Interviewer: The target is the Gp84-like domain-containing protein from Caudoviricetes.

Target sequence: MTMYEATLVHVVKSVEVNSVNQYGDSVEELLERIETSASARGIEITKFKNIQGNAGDILKNGEIVGYWNIAEVSVVEGELVS

Starting minibinder: SEEEKKKLEKYIKELEKAYEKIVEENPDLKDISKKIFDSAVNNDNASYDPYFEFMDLPADVSPETKEKRRELKKQIYILKRKLR

A model of the two together, with the target as the first chain:
């Protein structure tokens, strides 16, 4: 089972004040959700091309207000109910 | 089998109750945390935008509580995906 986790962090004056985790079956699925939500609210995201676009900054009115990344999640079967 | 699916569904409901108990410890967060949780485990992004709402949440009380909530969301998502 391949699974991905998106992590989005809100930063104010260099302090991480909040974050959220979301899950999906692919990077493309999660990225589409992030981009759609950002576009609907006038928020821009960037993508760091040297890491295949799986991370970037979050901008509001041209100012960095956070960052995001998407990573593959390790599923440890021993943690499930036996 | 149908029996294995029933056992899994029952366990998922127990984990959801554990998540709700943690959220009830922070009643100011309850409605927003539920929307974020439902989006994370049901993949229902058409009716919810966790980006704006998570930025409106107050900071978590402790990193330990935040990690417990994250791990429960992750585990519930994994289990629900197995049912699909």
């Amino acid at each position: 089972m391949t699974m991905y986790e998106a992590t989005l962090v809100h930063v104010v004056k260099s302090v991480e004040v909040n974050s959220v985790n979301q899950y999906g079956d692919s990077v493309e699925e999660l990225l589409e959700r992030i981009e759609t939500s950002a576009s609907a609210r006038g928020i821009e995201i960037t993508k760091f091309k040297n890491i295949q676009g799986n991370a970037g900054d979050i901008l509001k009115n041209g100012e960095i207000v956070g960052y995001w990344n998407i990573a593959e999640v390790s599923v440890v079967e021993g943690e499930l109910v036996s | 089998s149908e029996e294995e699916k029933k056992k899994l569904e029952k366990y998922i409901k127990e984990l959801e109750k554990a998540y709700e108990k943690i959220v009830e410890e922070n009643p100011d967060l309850k409605d927003i945390s539920k929307k974020i949780f439902d989006s994370a485990v049901n993949n229902d992004n058409a009716s919810y935008d966790p980006y704006f709402e998570f930025m409106d949440l107050p900071a978590d009380v402790s990193p330990e509580t935040k990690e417990k909530r994250r791990e429960l969301k992750k585990q519930i998502y994994i289990l629900k995906r197995k049912l699909r």

Designer: Nothing here has been made or measured, so every structure and binding effect is a prediction.

Interviewer: The first mutant is D60Y, at a binder loop position where Asp60 has no steady contact with the target. What happens?

Designer: It is a better predicted binder and becomes the best design so far. Tyr60 only grazes the target's Val15, Glu16 and Val17, but the binder's neighboring Val61 gains a backbone-to-backbone hydrogen bond with Val17 and packs against Asn18. Although hydrogen bonds to the target's Gln22 and Arg33 are lost, the benefit may come from seating this loop along the strand.

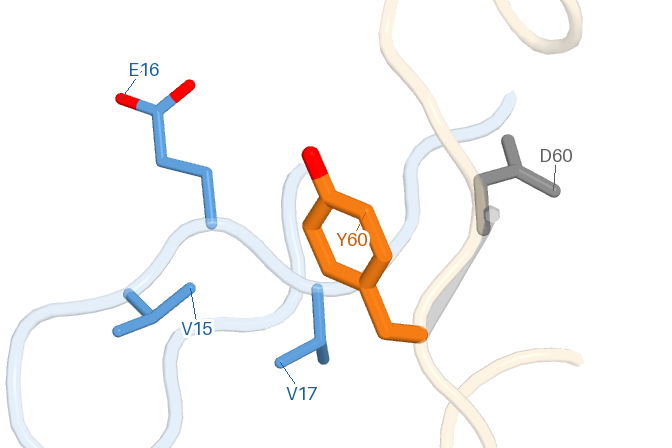
D60Y near the target's Val15, Glu16 and Val17, with the old binder laid onto the new pose, the old side chain gray, the new one orange and target residues blue. Each close-up shows one of several predicted models, with close polar atoms joined by dashes; the text follows the consensus of the predictions, so the two can differ.

Interviewer: What about K73I? Lys73, in the binder's fourth helix, lies against the target's Tyr23 and hydrogen-bonds to the backbone of Asn21.

Designer: The calculation favors it, so it is carried forward. Ile73 gives up the hydrogen bond but stays on Tyr23. A compact hydrophobic side chain probably suits that ring better than a flexible, charged one.

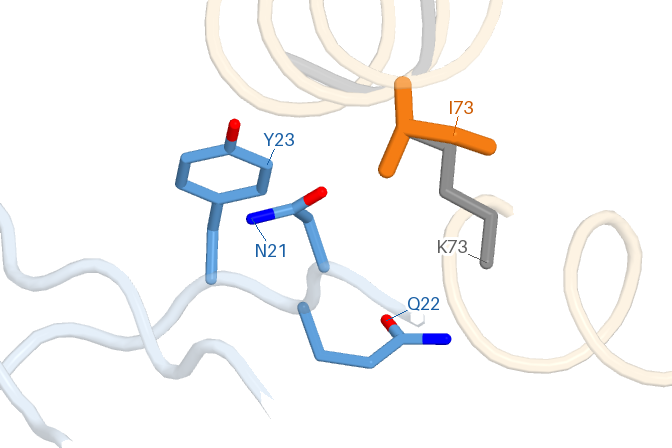
K73I beside the target's Asn21, Gln22 and Tyr23.

Interviewer: In the same helix, Arg70 forms a salt bridge with the target's Glu5 and touches Asn21. How does R70H fare?

Designer: Predicted affinity is lower, and Arg70 stays. Histidine hydrogen-bonds to the target's Ser19 and Asn21, but the salt bridge is gone. Those new bonds apparently cannot replace a long, positive side chain reaching Glu5.

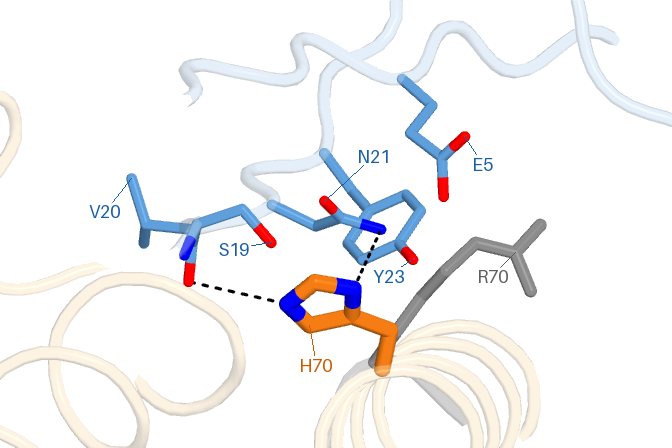
R70H with the target's Glu5, Ser19, Asn21 and Tyr23.

Interviewer: And F52H? Phe52, in the binder's third helix, sits among the target's Leu8, Ile34, Ser37, Ala38, Ile43, Ile45 and Ile58.

Designer: That is a far poorer predicted binder, and it is dropped. His52 makes no lasting contact, the pose shifts, and neighboring binder residues lose contacts too. This largely hydrophobic pocket likely offers a polar ring little in return for shedding its water.

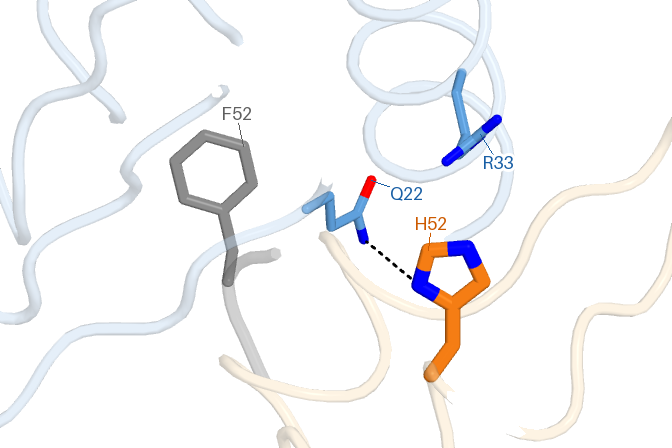
F52H with the target's Gln22 and Arg33, the old binder laid onto the new pose.

Interviewer: Arg69, in the fourth helix, hydrogen-bonds to the target's Asn18 and the backbone of Ser19. What does R69M do?

Designer: It is predicted to destabilize the complex severely, so Arg69 remains. Methionine cannot donate those bonds and finds no stable contact. The binder's Val61 also loses its hold on Val17 and Asn18, suggesting that the arginine helps secure the loop against the target strand.

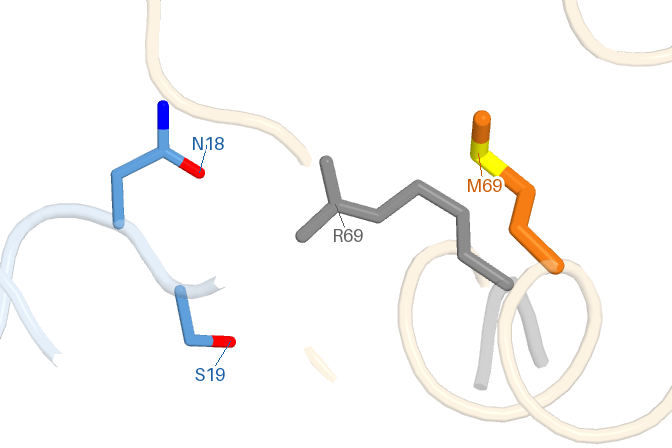
R69M beside the target's Asn18 and Ser19.

Interviewer: How about Y51M, where the third helix's Tyr51 rests on the target's Leu8, Gln22, Arg33 and Ile34?

Designer: Predicted affinity is about the same, and the tyrosine is kept. Met51 touches the same residues, so in this pose nonpolar bulk seems sufficient, with or without a ring.

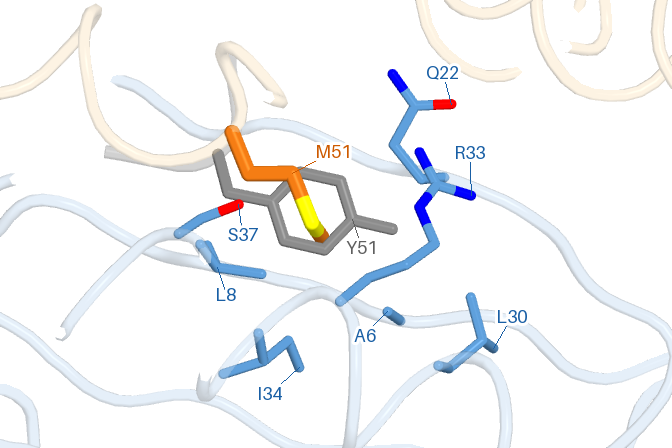
Y51M among the target's Leu8, Gln22, Arg33 and Ile34.

Interviewer: Y48F removes a hydroxyl from a binder loop residue that has no consistent target contact. Does it matter?

Designer: This mutant outperforms in silico and is now the best design so far. Phe48 packs against the target's Leu8, Val20, Gln22, Arg33 and Ile34, and a backbone hydrogen bond links it to Ser37. Without the hydroxyl, the ring is presumably easier to bury. It takes over space from the binder's Tyr51, which leaves Gln22 and Ile34, while the binder's Ala40, Ala46 and Ser47 gain contacts.

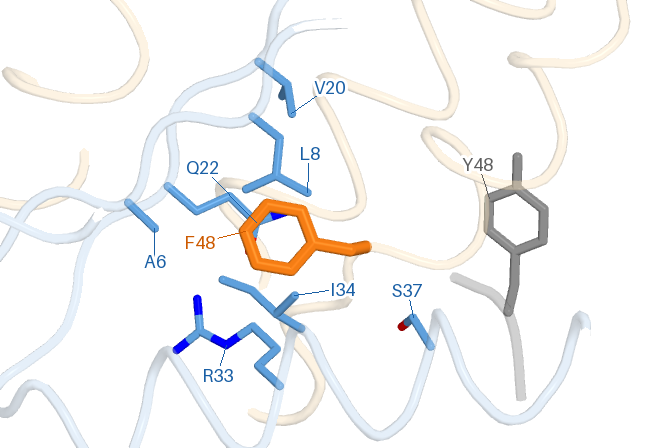
Y48F with the target's Leu8, Val20, Gln22, Arg33, Ile34 and Ser37, the old binder laid onto the new pose.

Interviewer: Ala40, in the binder's second helix, now touches the target's Gln22. What comes of A40L?

Designer: The calculation disfavors it, so alanine stays. Leu40 has no steady contact, and the binder's Ser47 loses its hydrogen bonds to Gln22 and Ser37. The larger side chain may not fit this close approach, forcing the nearby loop to rearrange.

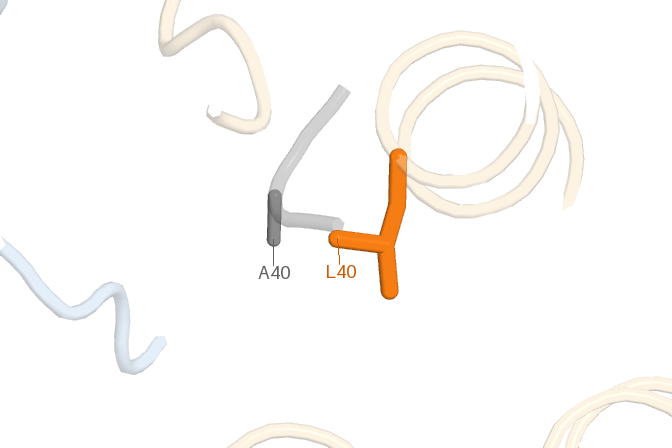
A40L, with the old binder laid onto the new pose.

Interviewer: And E53Q, in the third helix, where Glu53 only brushes the target's Arg41?

Designer: The calculation sees essentially no difference, and the substitution is not adopted. Gln53 lies against Arg41, while the binder's Asp49 loses a hydrogen bond to Ser37. The negative charge at 53 appears dispensable in this design.

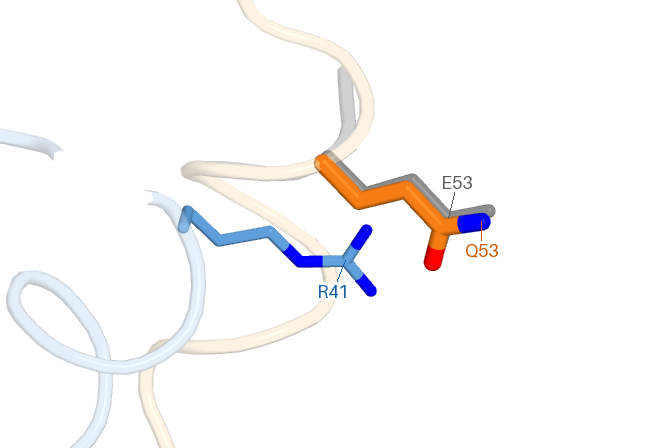
E53Q beside the target's Arg41.

Interviewer: Lys74, in the fourth helix, lies across the target's Met3 and Tyr23. How does K74F do?

Designer: It underperforms in silico and is set aside. Phe74 keeps both contacts and adds the target's Val73, so the contacts do not explain the result. Perhaps this site prefers a side chain with a polar tip.

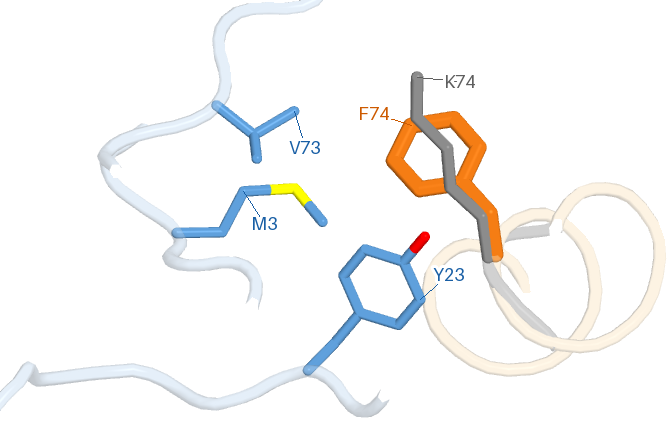
K74F with the target's Met3, Tyr23 and Val73.

Interviewer: Then D49S? Asp49, in the third helix, hydrogen-bonds to the target's Ser37 and forms a salt bridge with Arg41.

Designer: Predicted binding is about level, so Asp49 is retained. Serine gives up those interactions but makes its own hydrogen bond to Arg41. A small polar residue seems to be an adequate substitute.

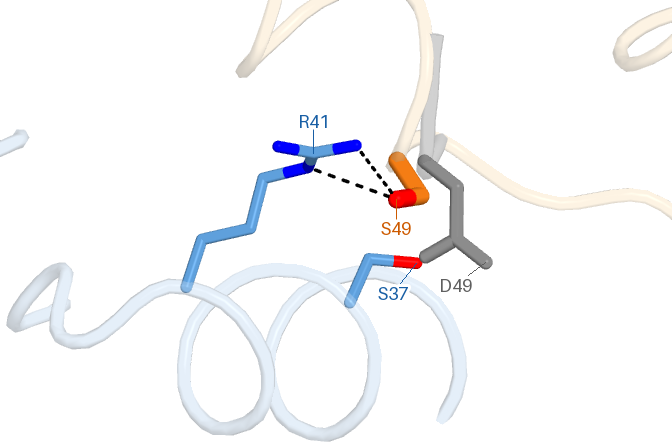
D49S beside the target's Ser37 and Arg41.

Interviewer: What about Y51W+A59V+K66T? Tyr51 now touches the target's Leu8, Ser19 and Val20 and hydrogen-bonds to the backbone of Leu8 and His10. Ala59, in a loop, skims Val17. Lys66, in the fourth helix, contacts Asn18, Ser19 and the backbone of Glu16.

Designer: The combination is predicted to stabilize the complex, and all three substitutions join the best design so far. Trp51 spreads over the target's Leu8, Val9, His10, Asn18, Ser19 and Val20, while Val59 and Thr66 make only glancing contacts. A broad ring plausibly suits that strand surface, but the gain cannot be assigned to any one substitution.

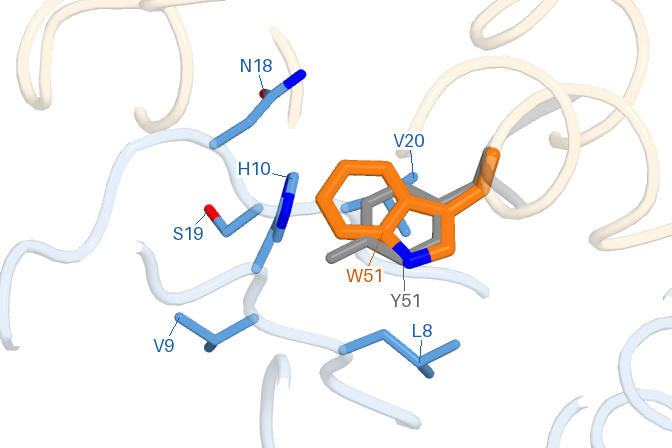
Y51W against the target's Leu8, Val9, His10, Asn18, Ser19 and Val20.

Interviewer: Back at the binder's Lys74, still on the target's Met3 and Tyr23, what does K74Y give?

Designer: It is neither favored nor disfavored, and lysine stays. Tyr74 touches the same residues, while the binder's Tyr77 loses hydrogen bonds to the backbone of Gly24 and Asp25. Tolerance of tyrosine fits the idea of a polar tip, though phenylalanine was tried in an earlier design.

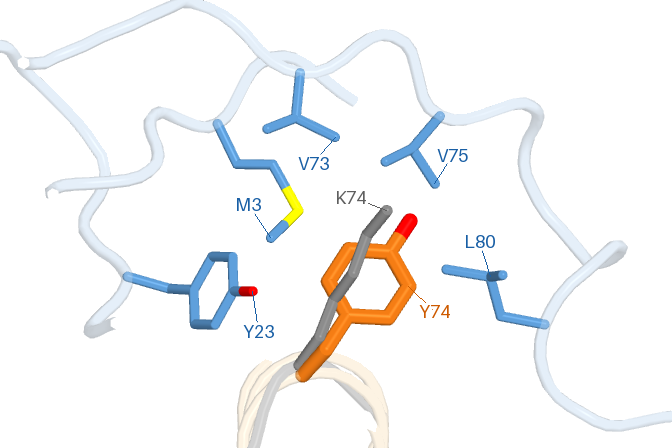
K74Y with the target's Met3, Tyr23, Val73, Val75 and Leu80.

Interviewer: And V61I+T66D+K74Y? In the binder, Val61 pairs with the backbone of the target's Val17 and touches Asn18, Thr66 grazes Asn18 and Ser19, and Lys74 rests on Met3 and Tyr23.

Designer: Together they make a poorer predicted binder, and none is kept. Ile61 preserves the valine's contacts, Asp66 hydrogen-bonds to Ser19, and Tyr74 adds the target's Val73. However, the binder's Arg70 loses its salt bridge to Glu5, and Ile73 leaves Tyr23, which may outweigh the gains. Since K74Y alone is neutral, the cost probably involves the other substitutions or the combination.

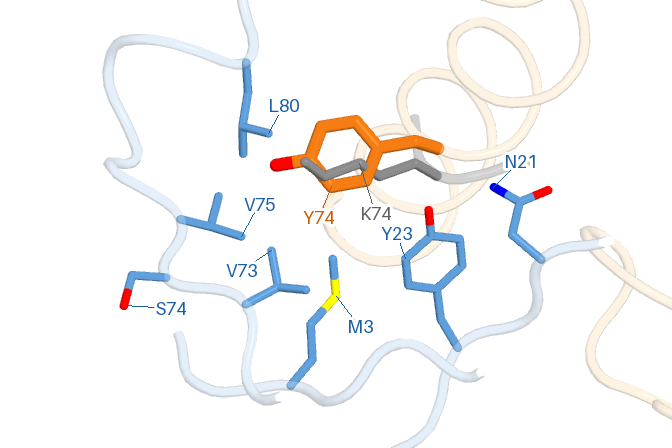
K74Y in the triple mutant, with the target's Met3, Asn21, Tyr23 and Val73.

Interviewer: Arg81, late in the fourth helix, touches the target's Met1, hydrogen-bonds to the backbone of Thr2 and forms a salt bridge with Asp25. What happens with R81F?

Designer: Predicted affinity falls, so the arginine stays. Phe81 keeps only the contact with Met1. A nonpolar ring has nothing to offer Asp25 or the Thr2 backbone, which likely accounts for the drop.

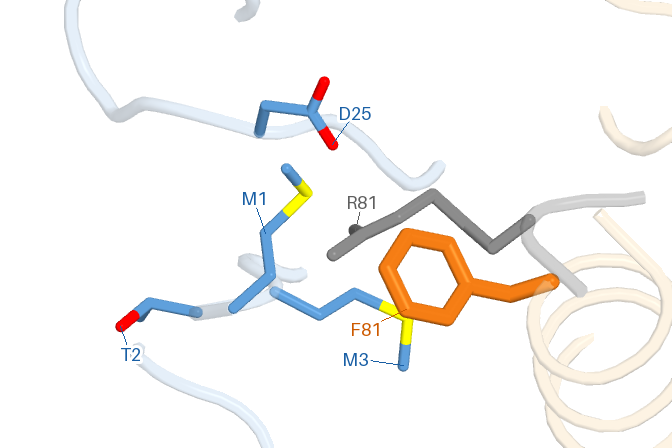
R81F with the target's Met1, Thr2, Met3 and Asp25.

Interviewer: How does S47H fare? Ser47, in a binder loop, has a backbone hydrogen bond with the target's Gln22 and another hydrogen bond with Ser37.

Designer: It underperforms by a wide margin in silico and is discarded. His47 holds no steady contact, and the salt bridge between the binder's Glu53 and the target's Arg41 also disappears. The ring is probably too bulky for the spot where serine bonds.

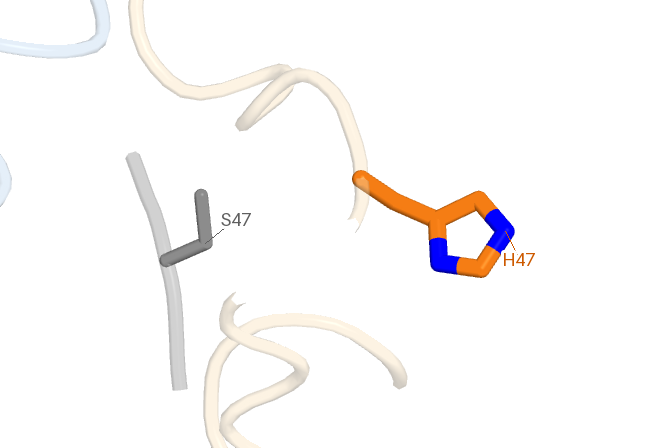
S47H, with the old binder laid onto the new pose.

Interviewer: What about A46D+W51I+F52L? The binder's loop residue Ala46 touches the target's Arg33, Trp51 covers Leu8 to His10 and Asn18 to Val20, and Phe52 contacts Leu8, Ser37, Ala38 and Ile43.

Designer: This mutant is disfavored by the calculation and is not carried forward. Asp46 forms no steady contact, despite its charge complementing Arg33. Ile51 keeps Leu8 but trades the rest of the tryptophan's patch for Gln22 and Ile34, while Leu52 stays in the pocket. The binder's Ser47 also loses its hydrogen bonds. Reduced strand coverage and a disturbed loop could both contribute, but the effects cannot be separated.

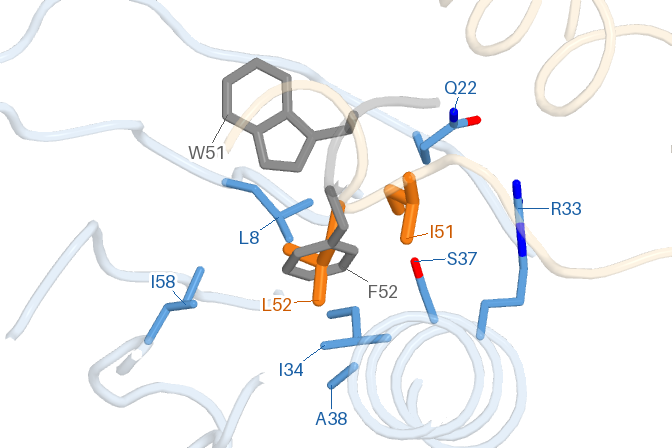
F52L and W51I with the target's Leu8, Gln22, Ile34, Ser37 and Ala38.

Interviewer: Which design comes out best overall?

Designer: The one carrying Y48F+Y51W+A59V+D60Y+K66T+K73I. It is a far better predicted binder than the start, and its interface is modelled with confidence.

Final sequence: SEEEKKKLEKYIKELEKAYEKIVEENPDLKDISKKIFDSAVNNDNASFDPWFEFMDLPVYVSPETTEKRRELIKQIYILKRKLR

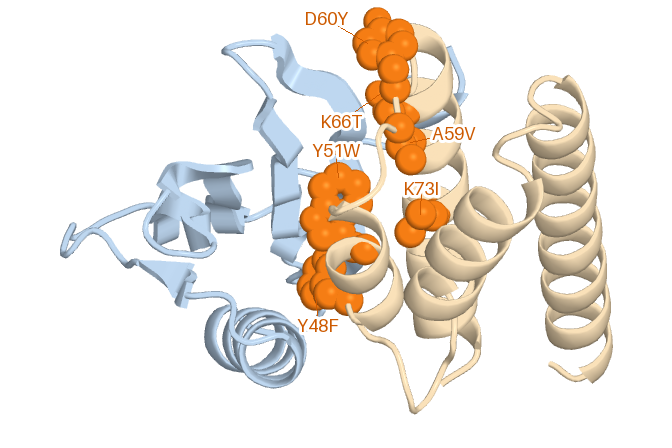
The whole final complex, with the target pale blue, the binder pale orange and side chains that differ from the start as orange spheres.

Interviewer: So what does this target want from a binder?

Designer: The predictions favor a hydrophobic core around the target's Leu8, with phenylalanine at binder positions 48 and 52. Tryptophan at 51 fits beside them, though its benefit is seen only in combination. They also favor isoleucine at 73 against the target's Tyr23, and tyrosine at 60, with the backbone of binder residue 61 paired to the target's Val17.

Around that core, they favor arginines at binder positions 69, 70 and 81, reaching the target's Asn18 and Ser19, Glu5, and Asp25 respectively. Small residues suit binder positions 40 and 47, while 49 and 53 each tolerate a neutral polar replacement, and 74 accepts lysine or tyrosine. The calculations argue against a polar ring at 52, extra bulk at 40 or 47, phenylalanine at 74, and trading away those arginines, even when the replacement makes new contacts.